Student: The target is a phage tail assembly protein from Chromobacterium: MAVKEYQLSAPIEAHGETLTVLSLSQPTNRQVQEIGMLPYRVSDDGTPQPLPQWCARYIAKSASIPPSSVDQIALHDFNELCWAMVGFFMKPESKP

The starting binder is a nanobody: EVQLVESGGGLVQAGGSLRLSCVASGITSFSPFMAWYRQPPGNERDWVATIIAFLTYYADSVKGRFTVSRDNAKNTLYLQMNSLEPEDTATYYCWDLMYKIWGQGTLVTVSS

Predicted structure:
Amino acid sequence: MAVKEYQLSAPIEAHGETLTVLSLSQPTNRQVQEIGMLPYRVSDDGTPQPLPQWCARYIAKSASIPPSSVDQIALHDFNELCWAMVGFFMKPESKP
Amino acid sequence: EVQLVESGGGLVQAGGSLRLSCVASGITSFSPFMAWYRQPPGNERDWVATIIAFLTYYADSVKGRFTVSRDNAKNTLYLQMNSLEPEDTATYYCWDLMYKIWGQGTLVTVSS
């Protein structure tokens, strides 16, 4: 399974290194169980909504970076990453 | 109100390339969940590709030949189609999962 790369708009510090790119792996069922919450809720009209505090935990596990490093991510990158975490749970060919 | 308008379709010989565009209007940006579908003449609509944020997914029949991308500054979704084959002949539609709307479609005809 290929790892997805995301180019950060600003560097972060993780594991004693400066990172400009995150390598994202799809969360495993075990990681989901360890976190204990999906990174989204479903609104009344059936659309998913990211839960930012939970998305942050998924980002940390997916990118193999500490939670403190996730706090350094520029806000618009964080938004993109939150939606990517939700996207890992969706069937790509879904339609109403 | 949100409207999706596809463009870029046309007649092309097998082996050729086309780039389809889908422009959203009535709001400032696409939702994170966008897709391309196609309907061959006389057949059902088939899934082609999906983009969720920066993640991309493709039907097996187009993998390696088609690329979905987006340009948020232009509020435009693209489908780059390379190595086109006659079986790619179809009306192509973009679809926004969150607003649950379809575009009107753009016809692609691939001649042998």

Where do they meet?

Tutor: The binder's CDR2 loop lies against the target's helix around Trp83 and Ala84 and nearby strands, with CDR1 and CDR3 alongside. The target's loop from Met90 to Pro96 reaches the binder's framework. Numbering is sequential along each chain, and residues are the binder's unless labelled as the target's. All structures and outcomes here are computed predictions, not measurements.

Student: What happens with aspartate in place of Ile52 and tyrosine in place of Phe54?

Tutor: Predicted binding is greatly reduced, and no reliable pose emerges. Originally, Ile52 meets target Gly87 and Met90, while Phe54 nestles among target Tyr6, Leu24, Leu81 and Ala84. These greasy surroundings may resist a charge or hydroxyl. The starting design remains our template, the best so far.

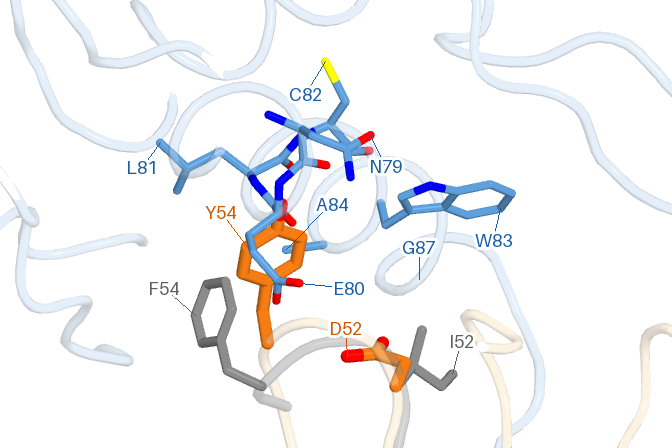
Asp52 and Tyr54 near target Leu81, Ala84 and Gly87, with old side chains gray, new ones orange and target residues blue. Throughout, dashed lines are the polar contacts of just the one model drawn; the text counts only contacts that most of the models share.

Student: Tryptophan in place of Leu55 and glutamine in place of Lys100?

Tutor: This is predicted to diminish binding. Trp55 hydrogen-bonds to target Ala84's backbone, and Gln100 in CDR3 to target Asp45. However, the binder shifts, and Phe54 loses target Leu81. Disturbed packing may outweigh the new bonds.

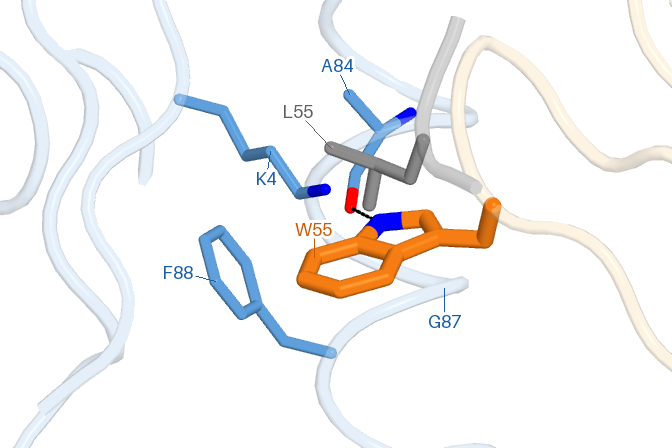
Tryptophan in place of Leu55, near target Ala84 and Phe88.

Student: Alanine in place of Pro32 and tyrosine in place of Lys100?

Tutor: Predicted binding is sharply reduced, leaving the pose uncertain. Pro32 in CDR1 rests on target Trp83, whereas Lys100 only grazes the target. Losing proline's rigid ring is one plausible cause.

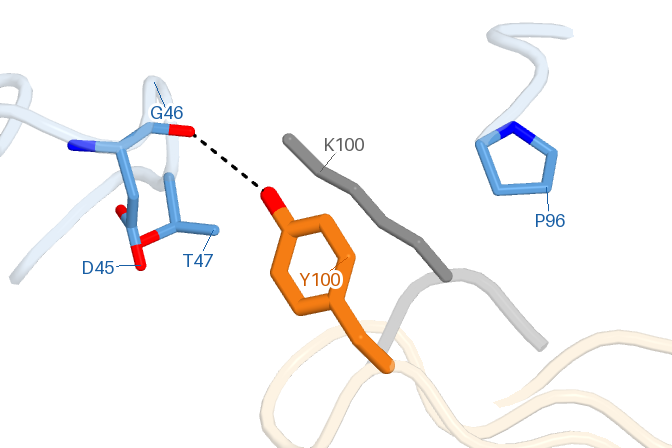
Tyrosine in place of Lys100, near target Asp45 and Thr47.

Student: Tryptophan in place of Phe33 and asparagine in place of Phe54?

Tutor: Together they reduce predicted binding. Trp33 keeps target Met90 but loses target Pro48 and Trp83. Asn54 hydrogen-bonds to target Glu5's backbone, yet gives up most of phenylalanine's hydrophobic contacts, probably a poor trade.

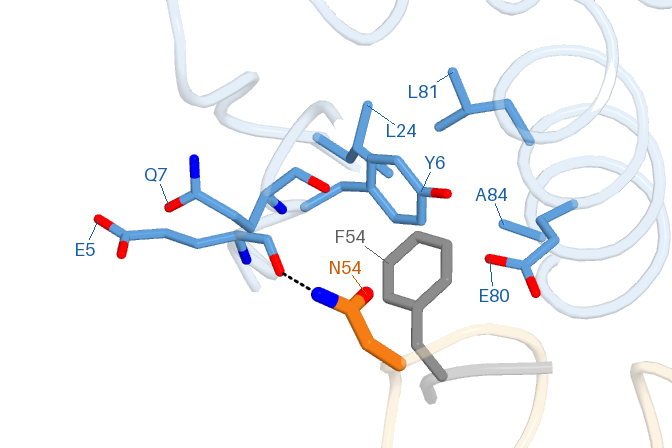
Asparagine in place of Phe54, near target Glu5 and Tyr6.

Student: Arginine in place of Ala53 and glutamate in place of Leu55?

Tutor: Predicted binding is greatly reduced, with no dependable pose. Ala53 sits against target Trp83, and Leu55 against target Lys4, Ala84 and Phe88. Charged side chains probably suit this largely nonpolar surface badly.

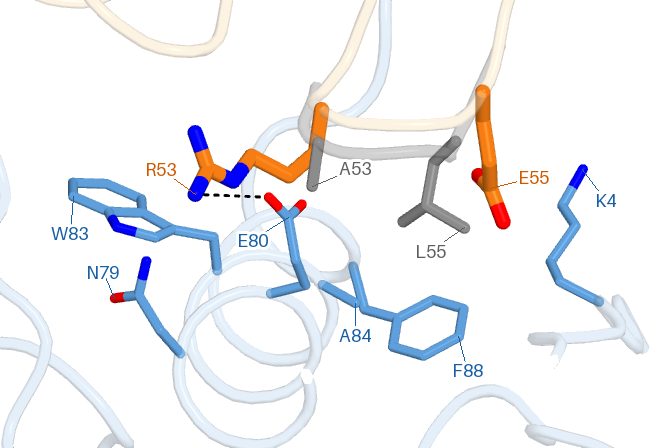
Arg53 and Glu55 near target Lys4, Trp83 and Phe88.

Student: Leucine in place of Pro32 and tyrosine in place of Trp95?

Tutor: These swaps are predicted to diminish binding severely. Leu32 retains target Trp83, and Arg70 gains a salt bridge to target Glu80. But Phe33 leaves target Trp83, and the smaller Tyr95 loses target Pro96, which may matter more.

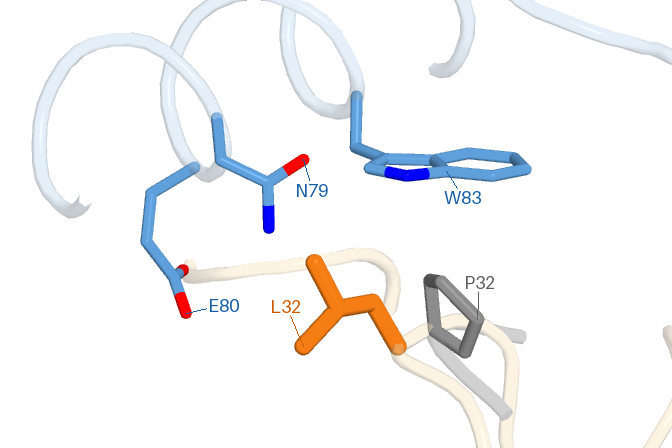
Leucine in place of Pro32, near target Glu80 and Trp83.

Student: Serine in place of Pro32 and tyrosine in place of Leu55?

Tutor: Predicted binding is heavily reduced, and the binder cannot be placed reliably. Serine may loosen CDR1 beside target Trp83, or tyrosine may crowd leucine's spot against target Phe88.

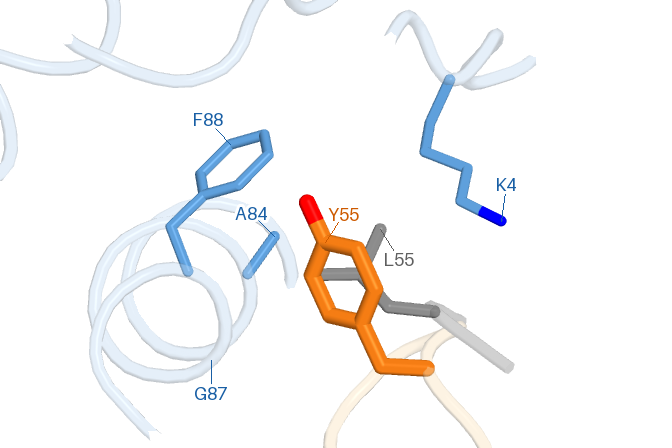
Tyrosine in place of Leu55, near target Ala84 and Phe88.

Student: Leucine in place of Phe30 and aspartate in place of Tyr57?

Tutor: Predicted binding is improved, and both swaps enter the template. Position 30 in CDR1 makes no lasting contact either way, while Asp57 only brushes target Pro92, where tyrosine packed. Lys100 gains contact with target Asp45, but other contacts disappear, so the gain has no clear explanation.

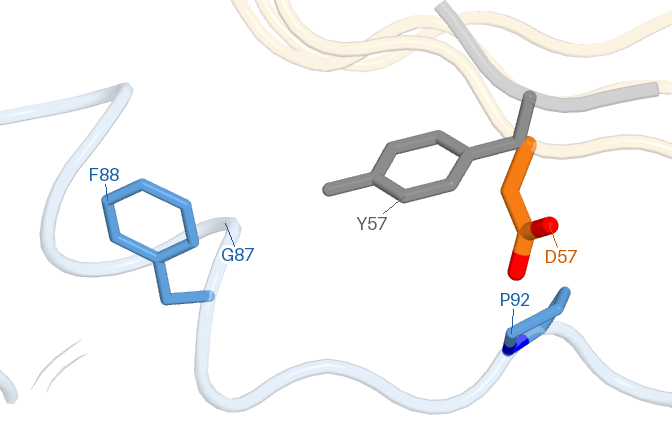
Aspartate in place of Tyr57, near target Pro92.

Student: What about the trial with arginine in place of Thr50 and phenylalanine in place of Leu55?

Tutor: It greatly reduces predicted binding. Phe55 keeps leucine's partners and Arg50 merely skims the target's loop, but the binder moves, separating Trp47 from target Pro92 and Phe54 from target Tyr6. Added bulk may be responsible.

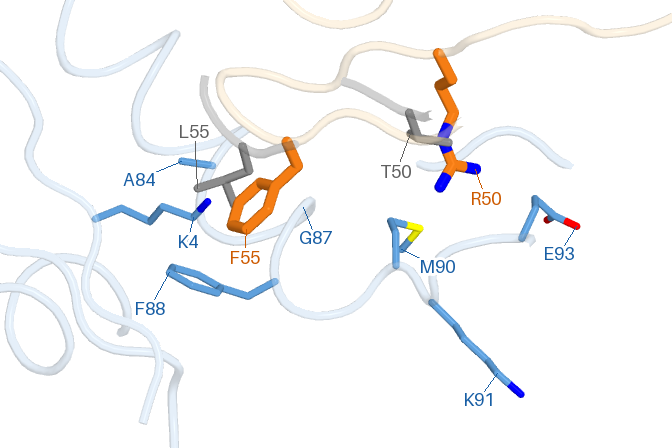
Arg50 and Phe55 near target Phe88, Met90 and Glu93.

Student: Glutamine in place of Ala53 and arginine in place of Leu97?

Tutor: Predicted binding is sharply reduced, without a trustworthy pose. Leu97 in CDR3 hardly reaches target Pro48, whereas Ala53 presses against the target's helix, where glutamine may not fit.

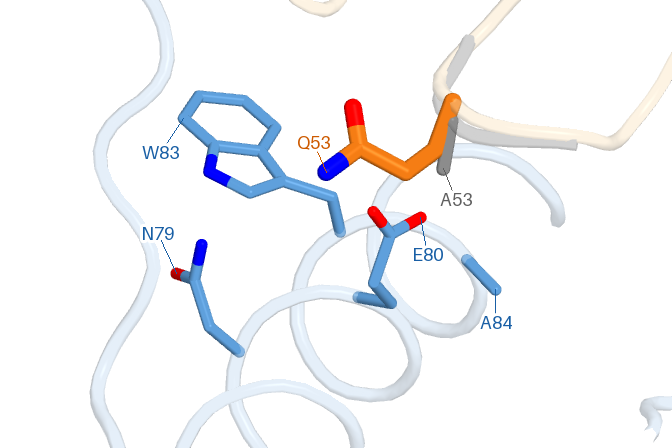
Glutamine in place of Ala53, near target Trp83 and Ala84.

Student: Tryptophan in place of Phe33, now with glutamine in place of Leu97?

Tutor: This pair is predicted to boost binding and joins the template. Trp33 keeps target Pro48 and Met90, perhaps covering them better, while polar Gln97 has no steady partner and may suit solvent. Ala53 also gains target Ala84. This hints that Asn54 was the earlier liability, although the templates differ.

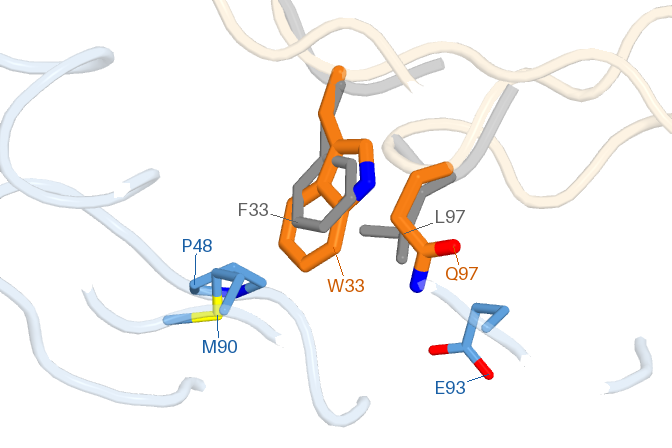
Trp33 and Gln97 with target Pro48, Met90 and Glu93.

Student: Arginine in place of Ala53 and tryptophan in place of Phe54?

Tutor: Predicted binding is severely reduced, and the pose is unresolved. Both original residues lie against the target's helix around Ala84, so enlarging them plausibly overfills the space.

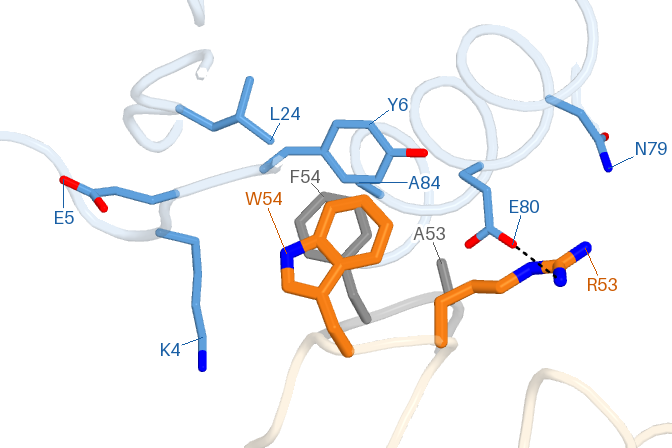
Arg53 and Trp54 near target Tyr6, Leu24 and Ala84.

Student: Phenylalanine in place of Leu30 and lysine in place of Gln97?

Tutor: That reduces predicted binding. Neither position steadily touches the target before or after. Lys100 loses a hydrogen bond to target Thr47, but which swap matters is unclear.

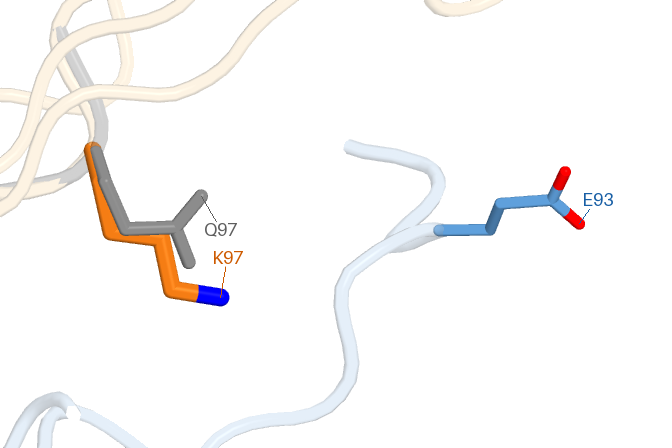
Lysine in place of Gln97, with target Glu93.

Student: Glycine in place of Phe54 and isoleucine in place of Met98?

Tutor: They are predicted to diminish binding greatly. Glycine abandons phenylalanine's whole hydrophobic cluster, probably the main cost. In CDR3, Ile98 also loses target Thr47 while keeping target Trp83.

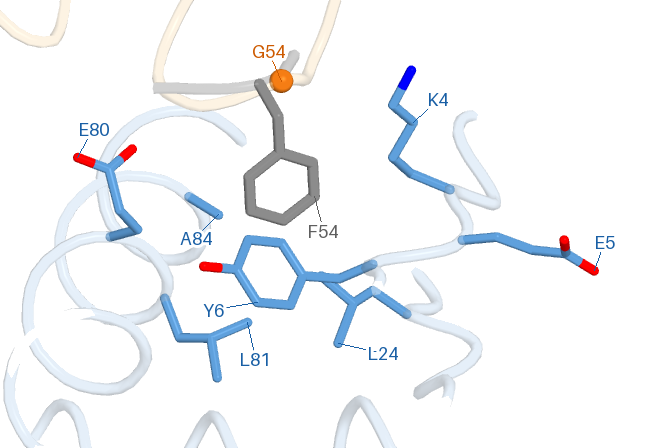
Glycine in place of Phe54, near target Tyr6, Leu24 and Leu81.

Student: Alanine in place of Asp57 and arginine in place of Tyr99?

Tutor: Predicted binding is improved, so the template takes both. Ala57 settles against target Pro92, whose nonpolar ring may prefer a methyl group to a carboxylate. Position 99 has no stable contact either way, though it could still contribute.

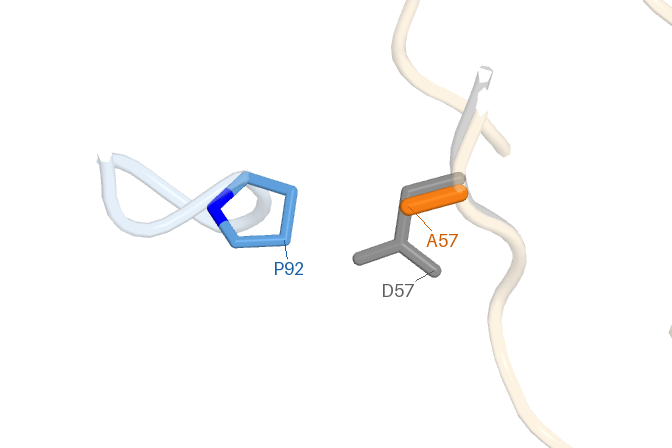
Alanine in place of Asp57, near target Pro92.

Student: Serine in place of Ala53 and leucine in place of Met98?

Tutor: Predicted binding is essentially unchanged, and the template stays. Both retain the old packing, and little Ser53 adds hydrogen bonds to target Glu80. Those may only repay the cost of shedding water.

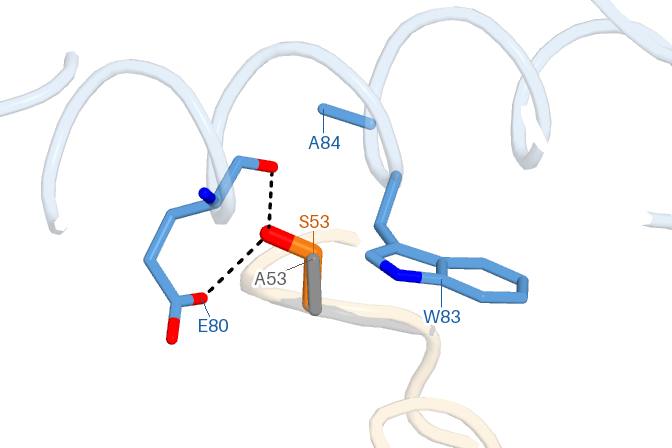
Serine in place of Ala53, near target Glu80 and Trp83.

Student: Tyrosine in place of both Phe54 and Leu55?

Tutor: Predicted binding is greatly reduced, with no convincing pose. The template's residues cover a hydrophobic patch including target Leu24, Leu81 and Phe88, where extra hydroxyls may lack room or partners.

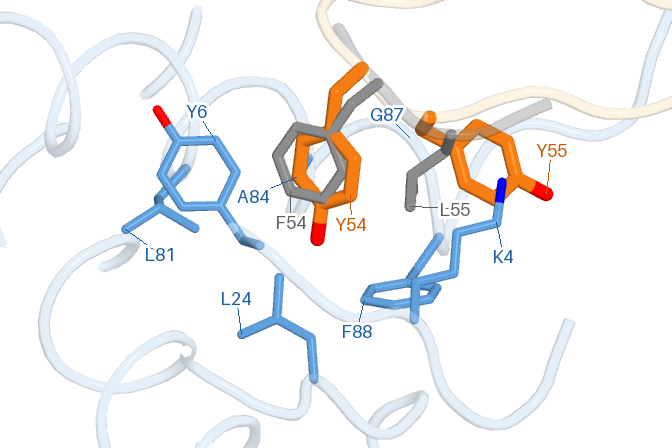
Tyr54 and Tyr55 near target Leu24, Leu81 and Phe88.

Student: Glutamate in place of Trp33 and isoleucine in place of Leu55?

Tutor: This trial sharply reduces predicted binding. Ile55 preserves leucine's partners, but Glu33 loses target Met90 and scarcely reaches target Pro48. Trading a broad ring for a charge seems the likelier cause.

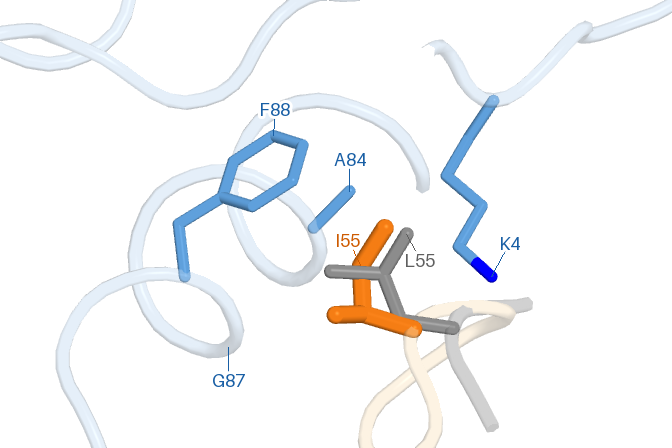
Isoleucine in place of Leu55, near target Ala84 and Phe88.

Student: Which design is best overall?

Tutor: The template carrying Leu30, Trp33, Ala57, Gln97 and Arg99, whose predicted binding is greatly improved over the start, with a confidently modelled interface: EVQLVESGGGLVQAGGSLRLSCVASGITSLSPWMAWYRQPPGNERDWVATIIAFLTAYADSVKGRFTVSRDNAKNTLYLQMNSLEPEDTATYYCWDQMRKIWGQGTLVTVSS

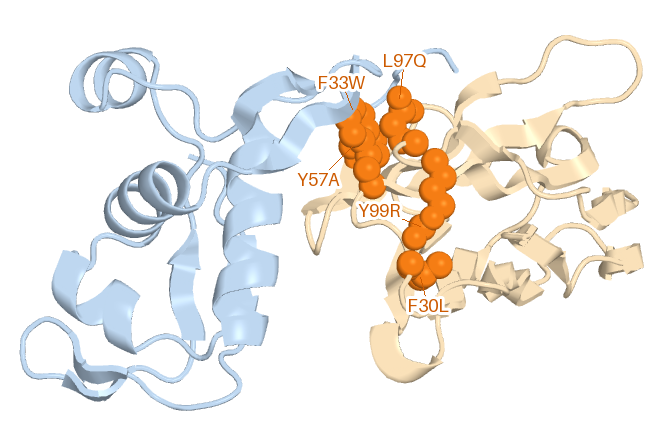
The final complex, with the target pale blue, the binder pale orange and changed side chains as orange spheres.

Student: So what does this target want?

Tutor: The predictions favor a nonpolar CDR2: Ile52 against target Gly87 and Met90, a small residue at 53, Phe54 among target Tyr6, Leu24 and Leu81, and Leu55 beside target Phe88. Around it, they favor Pro32 and methionine or leucine at 98 on target Trp83, an aromatic at 33 on target Pro48 and Met90, Ala57 on target Pro92, and Trp95 on target Pro96.

They disfavor charge or extra bulk at 52 through 55, and replacing Pro32 or Phe54. New hydrogen bonds seem poor compensation for lost packing. Since the swaps come in pairs, each preference for a single position remains an inference.